The starting design was a 118-residue nanobody (VHH) against glucans biosynthesis protein G from Enterobacteriaceae, and it had no well-defined position on that target. All structures and binding outcomes described here were computed, and none were measured.

Target sequence: MRRITLTLCRPAVLPATSSNRNLIRQPDGTIAFIVDFTGAEMKKLPADTPVTAQASIGDNAEIVENTVRYNPVTKGWRMILRVKVKDPKKTTDMRAALVNTDQTLSETWSYQLPANE

Starting nanobody sequence: QVQLVESGGGLVQAGGSLRLSCAASGSTYIPDYMGWYRQAPGKQRDFLAVIDIDGGTDYADSVKGRFTISRDNAKNTAYLQMNSLKVEDTAVYYCAADDYYYDYGFYWGQGTQVTVSS

Residues are numbered sequentially along each chain, without an antibody scheme. All mutations were in the binder, and each mutant was built from and compared with the best design so far, called the reference.

## Mutant 1

D58→N + D99→S + Y100→V left the nanobody a weaker predicted binder. The mutations removed negative charges from CDR2 and CDR3 and an aromatic ring from CDR3. Neither design could be placed reliably, so contacts offered no explanation.

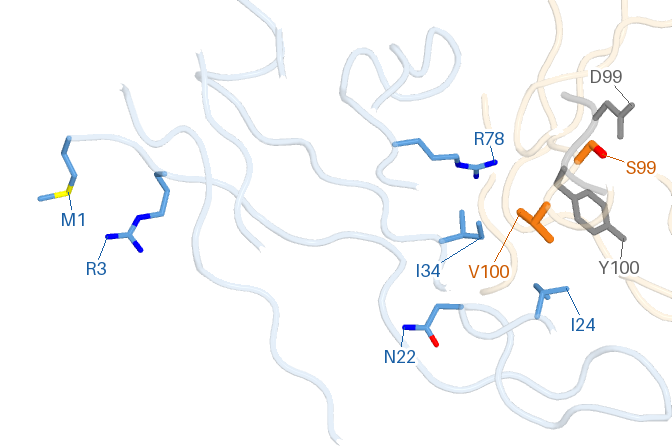
Y100→V + D99→S, with old side chains in gray, new ones in orange, and target residues, including N22, I34 and R78, in blue. The close-ups each come from a single predicted structure, whose polar contacts are dashed; some don't hold up in repeat predictions, and the text doesn't count them.

## Mutant 2

With D58→T + Y100→W + D103→E, affinity was expected to decrease. CDR2 lost a charge, while CDR3 gained a larger ring and a longer acidic side chain. The binding mode remained unresolved.

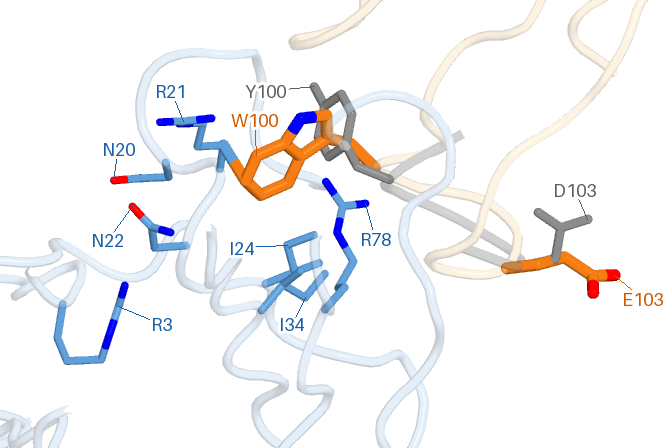
Y100→W + D103→E near target R21, N22, I34 and R78.

## Mutant 3

The binder with D52→E + D98→L + Y101→G was a weaker predicted hit than the reference. Lengthening a CDR2 acid, making a CDR3 acid hydrophobic and removing a CDR3 ring produced no defined interface to interpret.

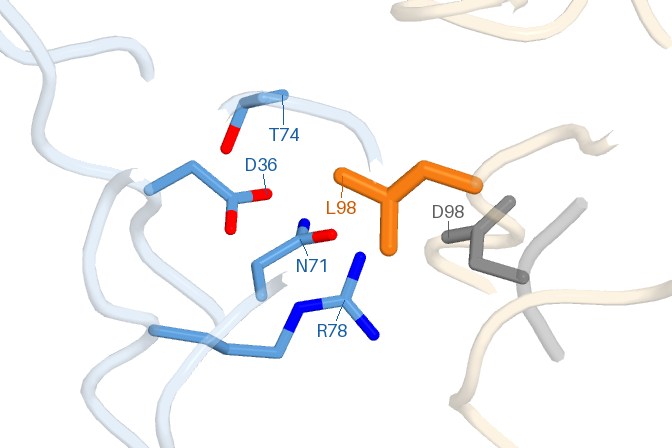
D98→L near target D36, N71, T74 and R78.

## Mutant 4

Once Y33→H was in the sequence, predicted affinity was far higher, and this mutant became the reference. The nanobody now adopted a defined pose, with H33 of CDR1 lying against target D36 and T74. The smaller imidazole may have fitted where tyrosine could not, and its polarity plausibly suited the neighboring carboxylate and hydroxyl.

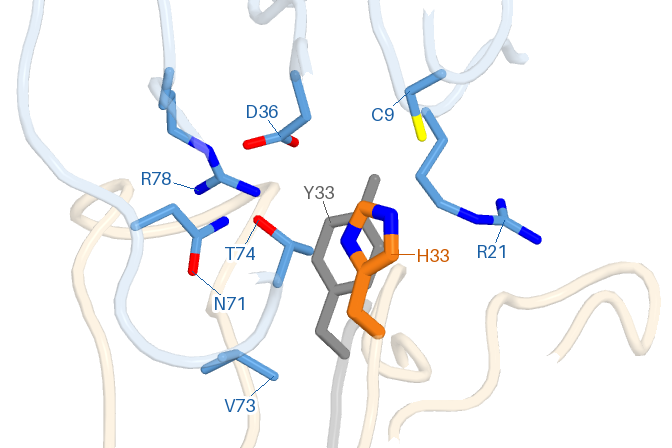
Y33→H near target D36, V73, T74 and R78.

## Mutant 5

G35→I + Y100→F left the nanobody a far weaker predicted binder. In the reference, G35 of CDR1 grazed target V73, and Y100 of CDR3 rested on target R21 and N22. The mutant had no reliable pose. A branched side chain may have crowded V73, although its effect could not be separated from the loss of the tyrosine hydroxyl.

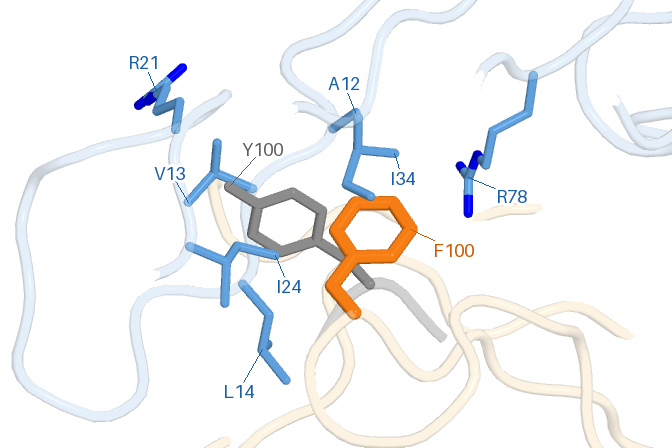
Y100→F near target R21, I24, I34 and R78.

## Mutant 6

With Y100→L + F106→Y, affinity was expected to increase, and both CDR3 mutations were carried forward. L100 kept the contacts with target R21 and N22 and also reached target I34, a natural partner for an aliphatic side chain. F106 had touched target residues R69 through V73 and R78, whereas Y106 retained only P72.

Elsewhere, binder F47 gained packing with target K43, and binder D98 with target V73. A backbone hydrogen bond with target R69 passed from binder Y104 to D103. These adjustments may have outweighed the narrower contact at position 106, but neither mutation was tested alone.

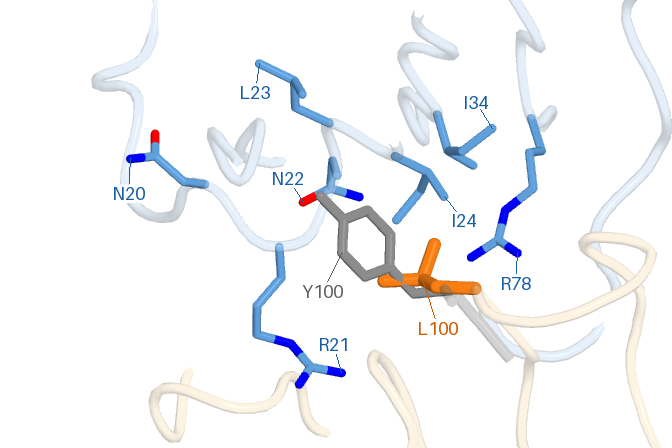
Y100→L near target R21, N22 and I34.

## Mutant 7

The binder with D32→T + D98→Q was a far weaker predicted hit than the reference. D32 in CDR1 and D98 in CDR3 had both sat near the like charge of target D36. However, D98 had also formed a salt bridge with target R78, hydrogen-bonded to target N71 and packed against target V73. With both acids neutralized, the pose became uncertain, suggesting that their favorable interactions outweighed any repulsion.

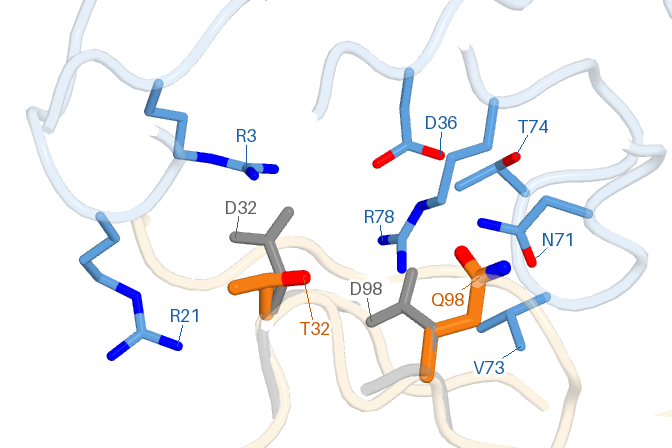
D32→T + D98→Q, superimposed on the reference pose, near target D36, N71 and R78.

## Mutant 8

Once V50→P was in the sequence, predicted affinity was lower. V50 in CDR2 had packed against target V73 and T74, which proline only brushed. Binder F47 gained contact with T74, but in this background that apparently did not offset the looser packing or proline's backbone constraint.

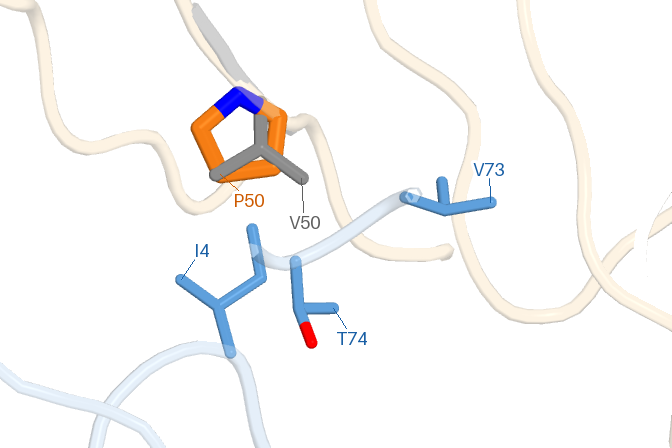
V50→P near target V73 and T74.

## Mutant 9

G105→S left the nanobody a weaker predicted binder. G105 in CDR3 had lightly touched target R78, while serine made no consistent contact. Binder Y104 gained packing with target R69 but lost its hydrogen bond to target Q26 and its contact with target I34. Binder D103 also lost its backbone hydrogen bond with R69. Glycine probably permitted a loop shape that positioned these neighbors.

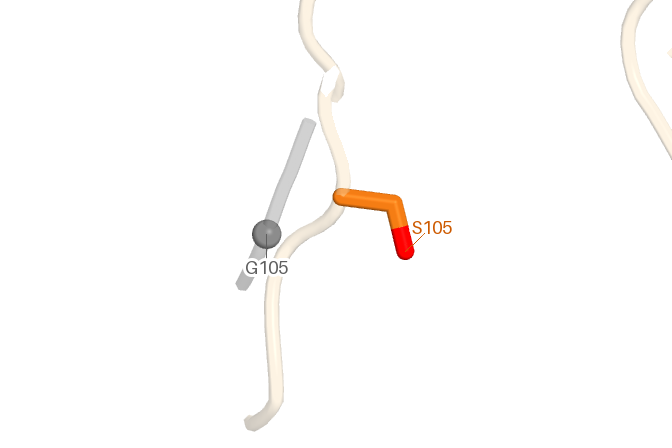
G105→S, with no target residue near enough to be drawn.

## Mutant 10

With L100→E + Y104→H + G105→I, affinity was expected to decrease sharply. L100 had packed against target R21, N22 and I34, but glutamate only skimmed target I24 and I34. Y104 had lain against target I34 and I80, with a hydrogen bond to target Q26 and a backbone bond with target R78. Neither H104 nor I105 made lasting contact.

The pose shifted, bringing binder Y102 onto I80 and breaking the bond between binder D103 and target R69. A charge beside hydrophobic residues, a smaller ring and the loss of glycine could each have contributed.

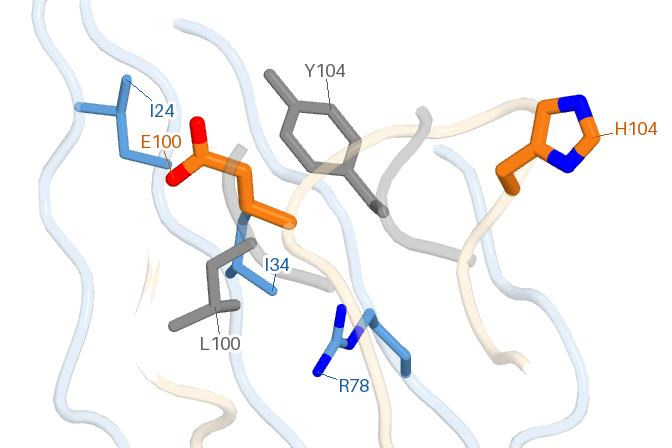
L100→E + Y104→H near target I24, I34 and R78, with the reference binder superimposed on the new pose.

## Mutant 11

The binder with V50→T was a weaker predicted hit than the reference. Valine's packing against target V73 and T74 gave way to a hydrogen bond to the V73 backbone, and binder F47 lost contact with target K43. Because threonine resembles valine in shape, the result suggested that the new bond did not repay the cost of desolvating a hydroxyl.

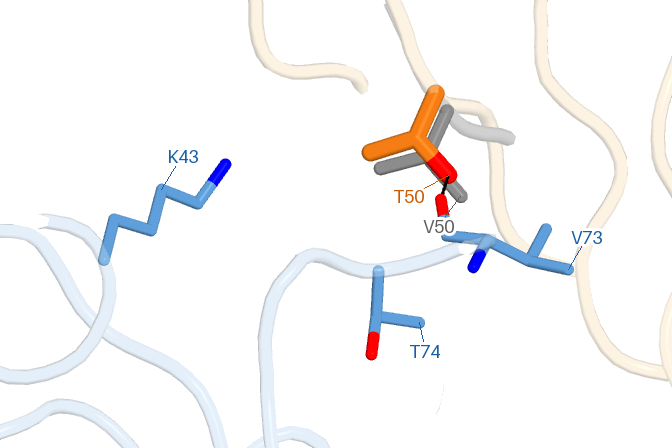
V50→T near target K43, V73 and T74.

## Mutant 12

Once A97→G was in the sequence, predicted affinity was lower. Both residues made only marginal contact with target V73, so the contacts did not explain the result. Removing the methyl group may have loosened the base of CDR3.

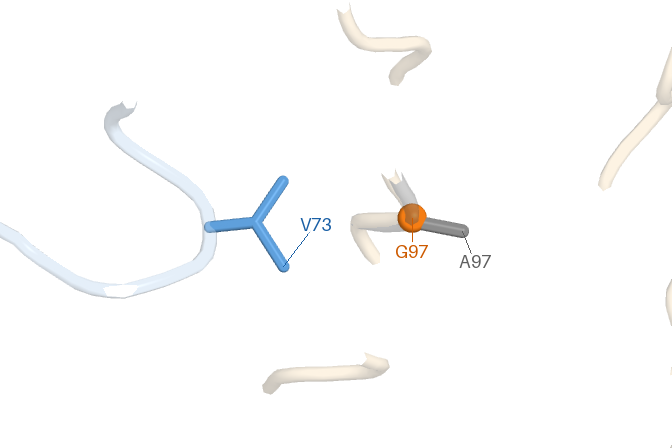
A97→G near target V73, with the reference binder superimposed on the new pose.

## Mutant 13

I30→P + P31→M + V50→P left the nanobody a stronger predicted binder, and all three mutations entered the reference. CDR1 positions 30 and 31, previously without stable contact, now grazed target R21. P50 again loosened contact with target V73 and T74 as binder F47 reached T74, and binder Y104 regained its backbone hydrogen bond with target R69. Since V50→P alone had been unfavorable, the benefit probably depended on the CDR1 pair, perhaps because moving the proline reshaped that loop.

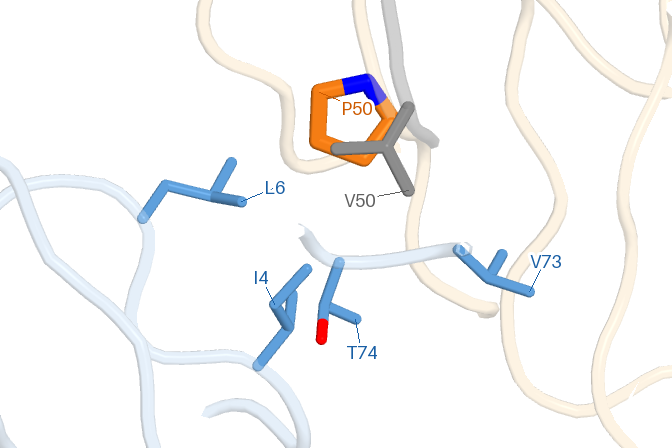
V50→P near target I4, L6, V73 and T74.

## Mutant 14

With I53→W + Y101→V, affinity was expected to increase, and this mutant became the reference. In CDR2, W53 packed against target R21, as isoleucine had. In CDR3, Y101 had hydrogen-bonded to R21, whereas valine made no persistent contact. Binder H33 also lost packing with target V73, and binder Y104 its backbone bond with target R69. The contacts alone did not account for the gain. An indole offers arginine a broad surface for cation–π interaction, but W53 was not tested separately.

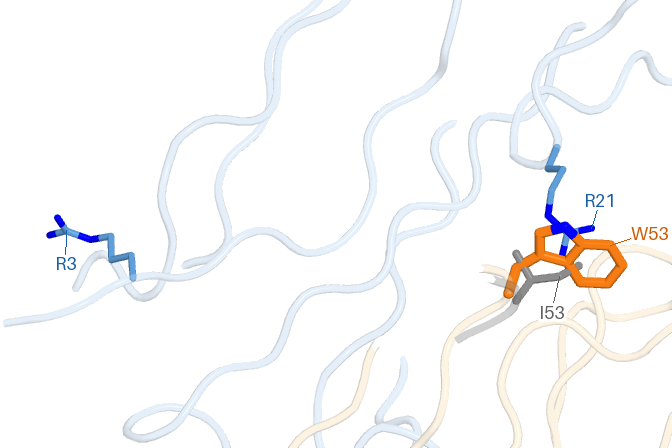
I53→W near target R3 and R21.

## Mutant 15

The binder with M31→D + D58→N + Y106→M was a far weaker predicted hit than the reference. M31 had brushed target R21, D58 had formed a salt bridge with target K43, and Y106 had rested on target P72. The mutant could no longer be placed reliably. Losing the charge pair or the ring against proline were plausible causes, as was adding an acid beside binder D32.

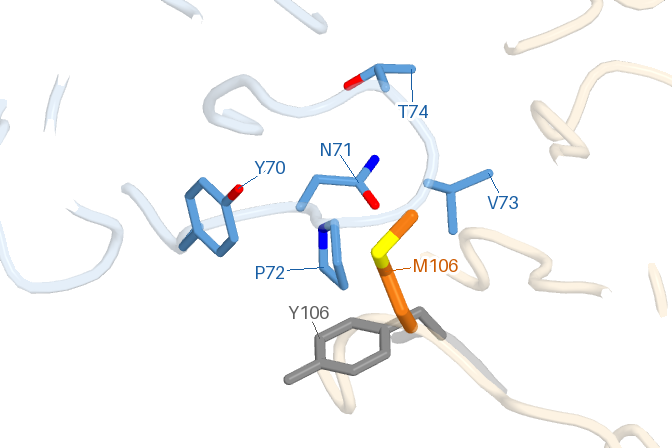
Y106→M, superimposed on the reference pose, near target N71, P72 and V73.

## Mutant 16

Once M34→I + Y104→F + Y106→V were in the sequence, predicted affinity was lower. Binder position 34, in CDR1, remained in slight contact with target V73. F104 kept the packing with target I34 and I80 and the backbone bond with target R78, and added target I24, but lacked the hydroxyl that had bonded to target Q26. V106 retained target P72 and reached V73, which also gained binder F47 and lost binder A96. The added nonpolar contact may not have compensated for the missing hydrogen bond or the ring at 106.

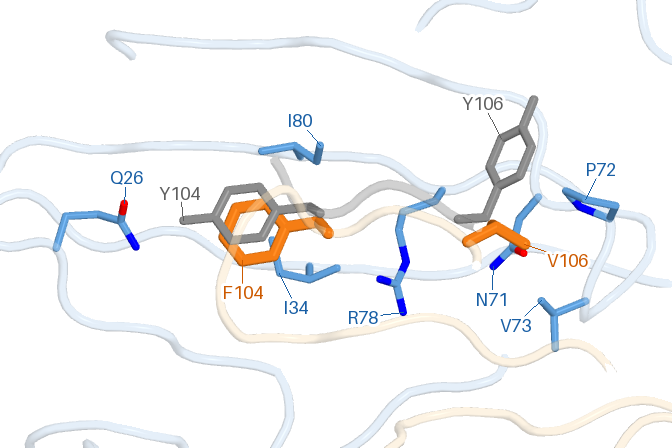
Y104→F + Y106→V near target Q26, I34, P72 and I80.

## Mutant 17

G35→A left the nanobody an about equally good predicted binder, and the reference was retained. Alanine packed against target V73, which glycine had only grazed, while binder A96 lost its packing there. One small contact apparently replaced another, suggesting room for a methyl group but little benefit from it.

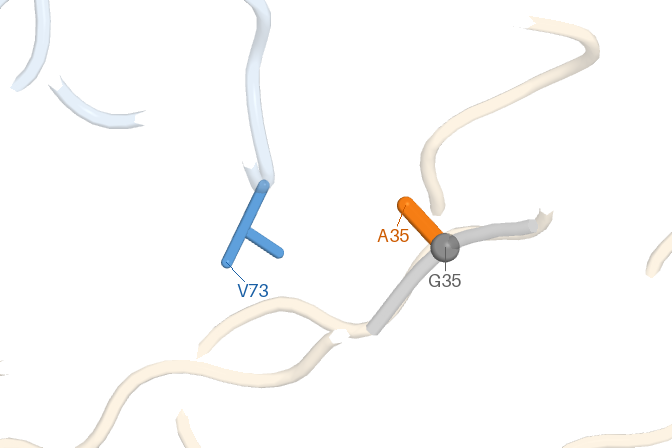
G35→A near target V73.

## Mutant 18

With D58→S + L100→E + Y104→W, affinity was expected to decrease sharply. The mutations removed the acid paired with target K43, charged a position lying against target R21 and I34, and replaced the tyrosine bonded to target Q26 with a bulkier ring. No dependable pose remained, and the individual effects could not be separated.

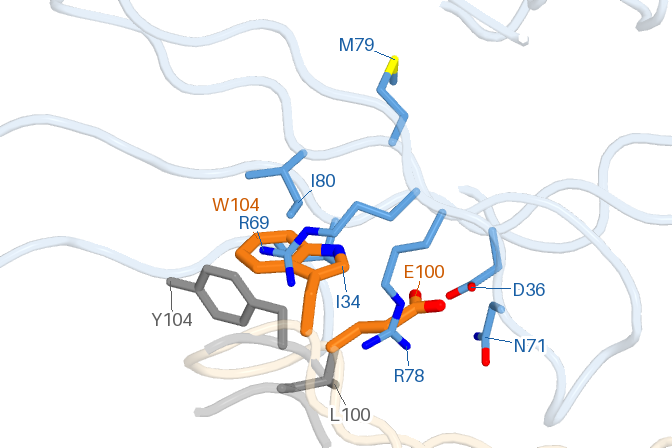
L100→E + Y104→W, superimposed on the reference pose, near target I34, R78 and I80.

## Final design and target preferences

The best design was mutant 14, whose predicted binding far exceeded that of the starting nanobody and whose modelled interface was well defined. It carried I30→P + P31→M + Y33→H + V50→P + I53→W + Y100→L + Y101→V + F106→Y.

Final nanobody sequence: QVQLVESGGGLVQAGGSLRLSCAASGSTYPMDHMGWYRQAPGKQRDFLAPIDWDGGTDYADSVKGRFTISRDNAKNTAYLQMNSLKVEDTAVYYCAADDLVYDYGYYWGQGTQVTVSS

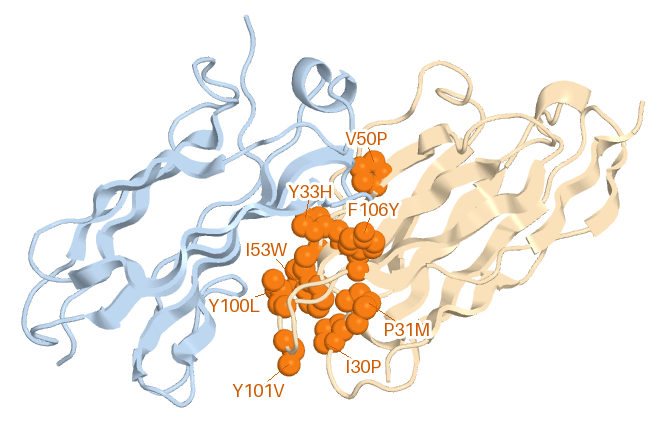
The final complex, with the target in pale blue, the binder in pale orange and side chains differing from the start as orange spheres.

The predictions favored histidine over tyrosine at binder position 33, against target D36 and T74, the only gain traced to a single mutation. They also favored designs with leucine at 100 and tryptophan at 53 around target R21, although both arrived with other mutations. Tyrosine suited binder position 104, its ring covering target I34 and I80 and its hydroxyl reaching target Q26.

Binder acids met the target's basic residues: D32 paired with R21 and R78, D98 with R78, and D58 with K43. Aromatic binder residues completed the interface, with Y106 and framework Y37 and W108 surrounding target P72, and framework F47 lying against target K43, T74 and K75.

The predictions further favored glycine at binder position 105, alanine at 97 and a small residue at 35. They disfavored threonine at 50 and accepted proline there only alongside the mutations at 30 and 31. On the evidence of combined mutations, the changes to avoid were neutralizing the paired acids, placing glutamate at 100, replacing Y104 and removing the ring at 106.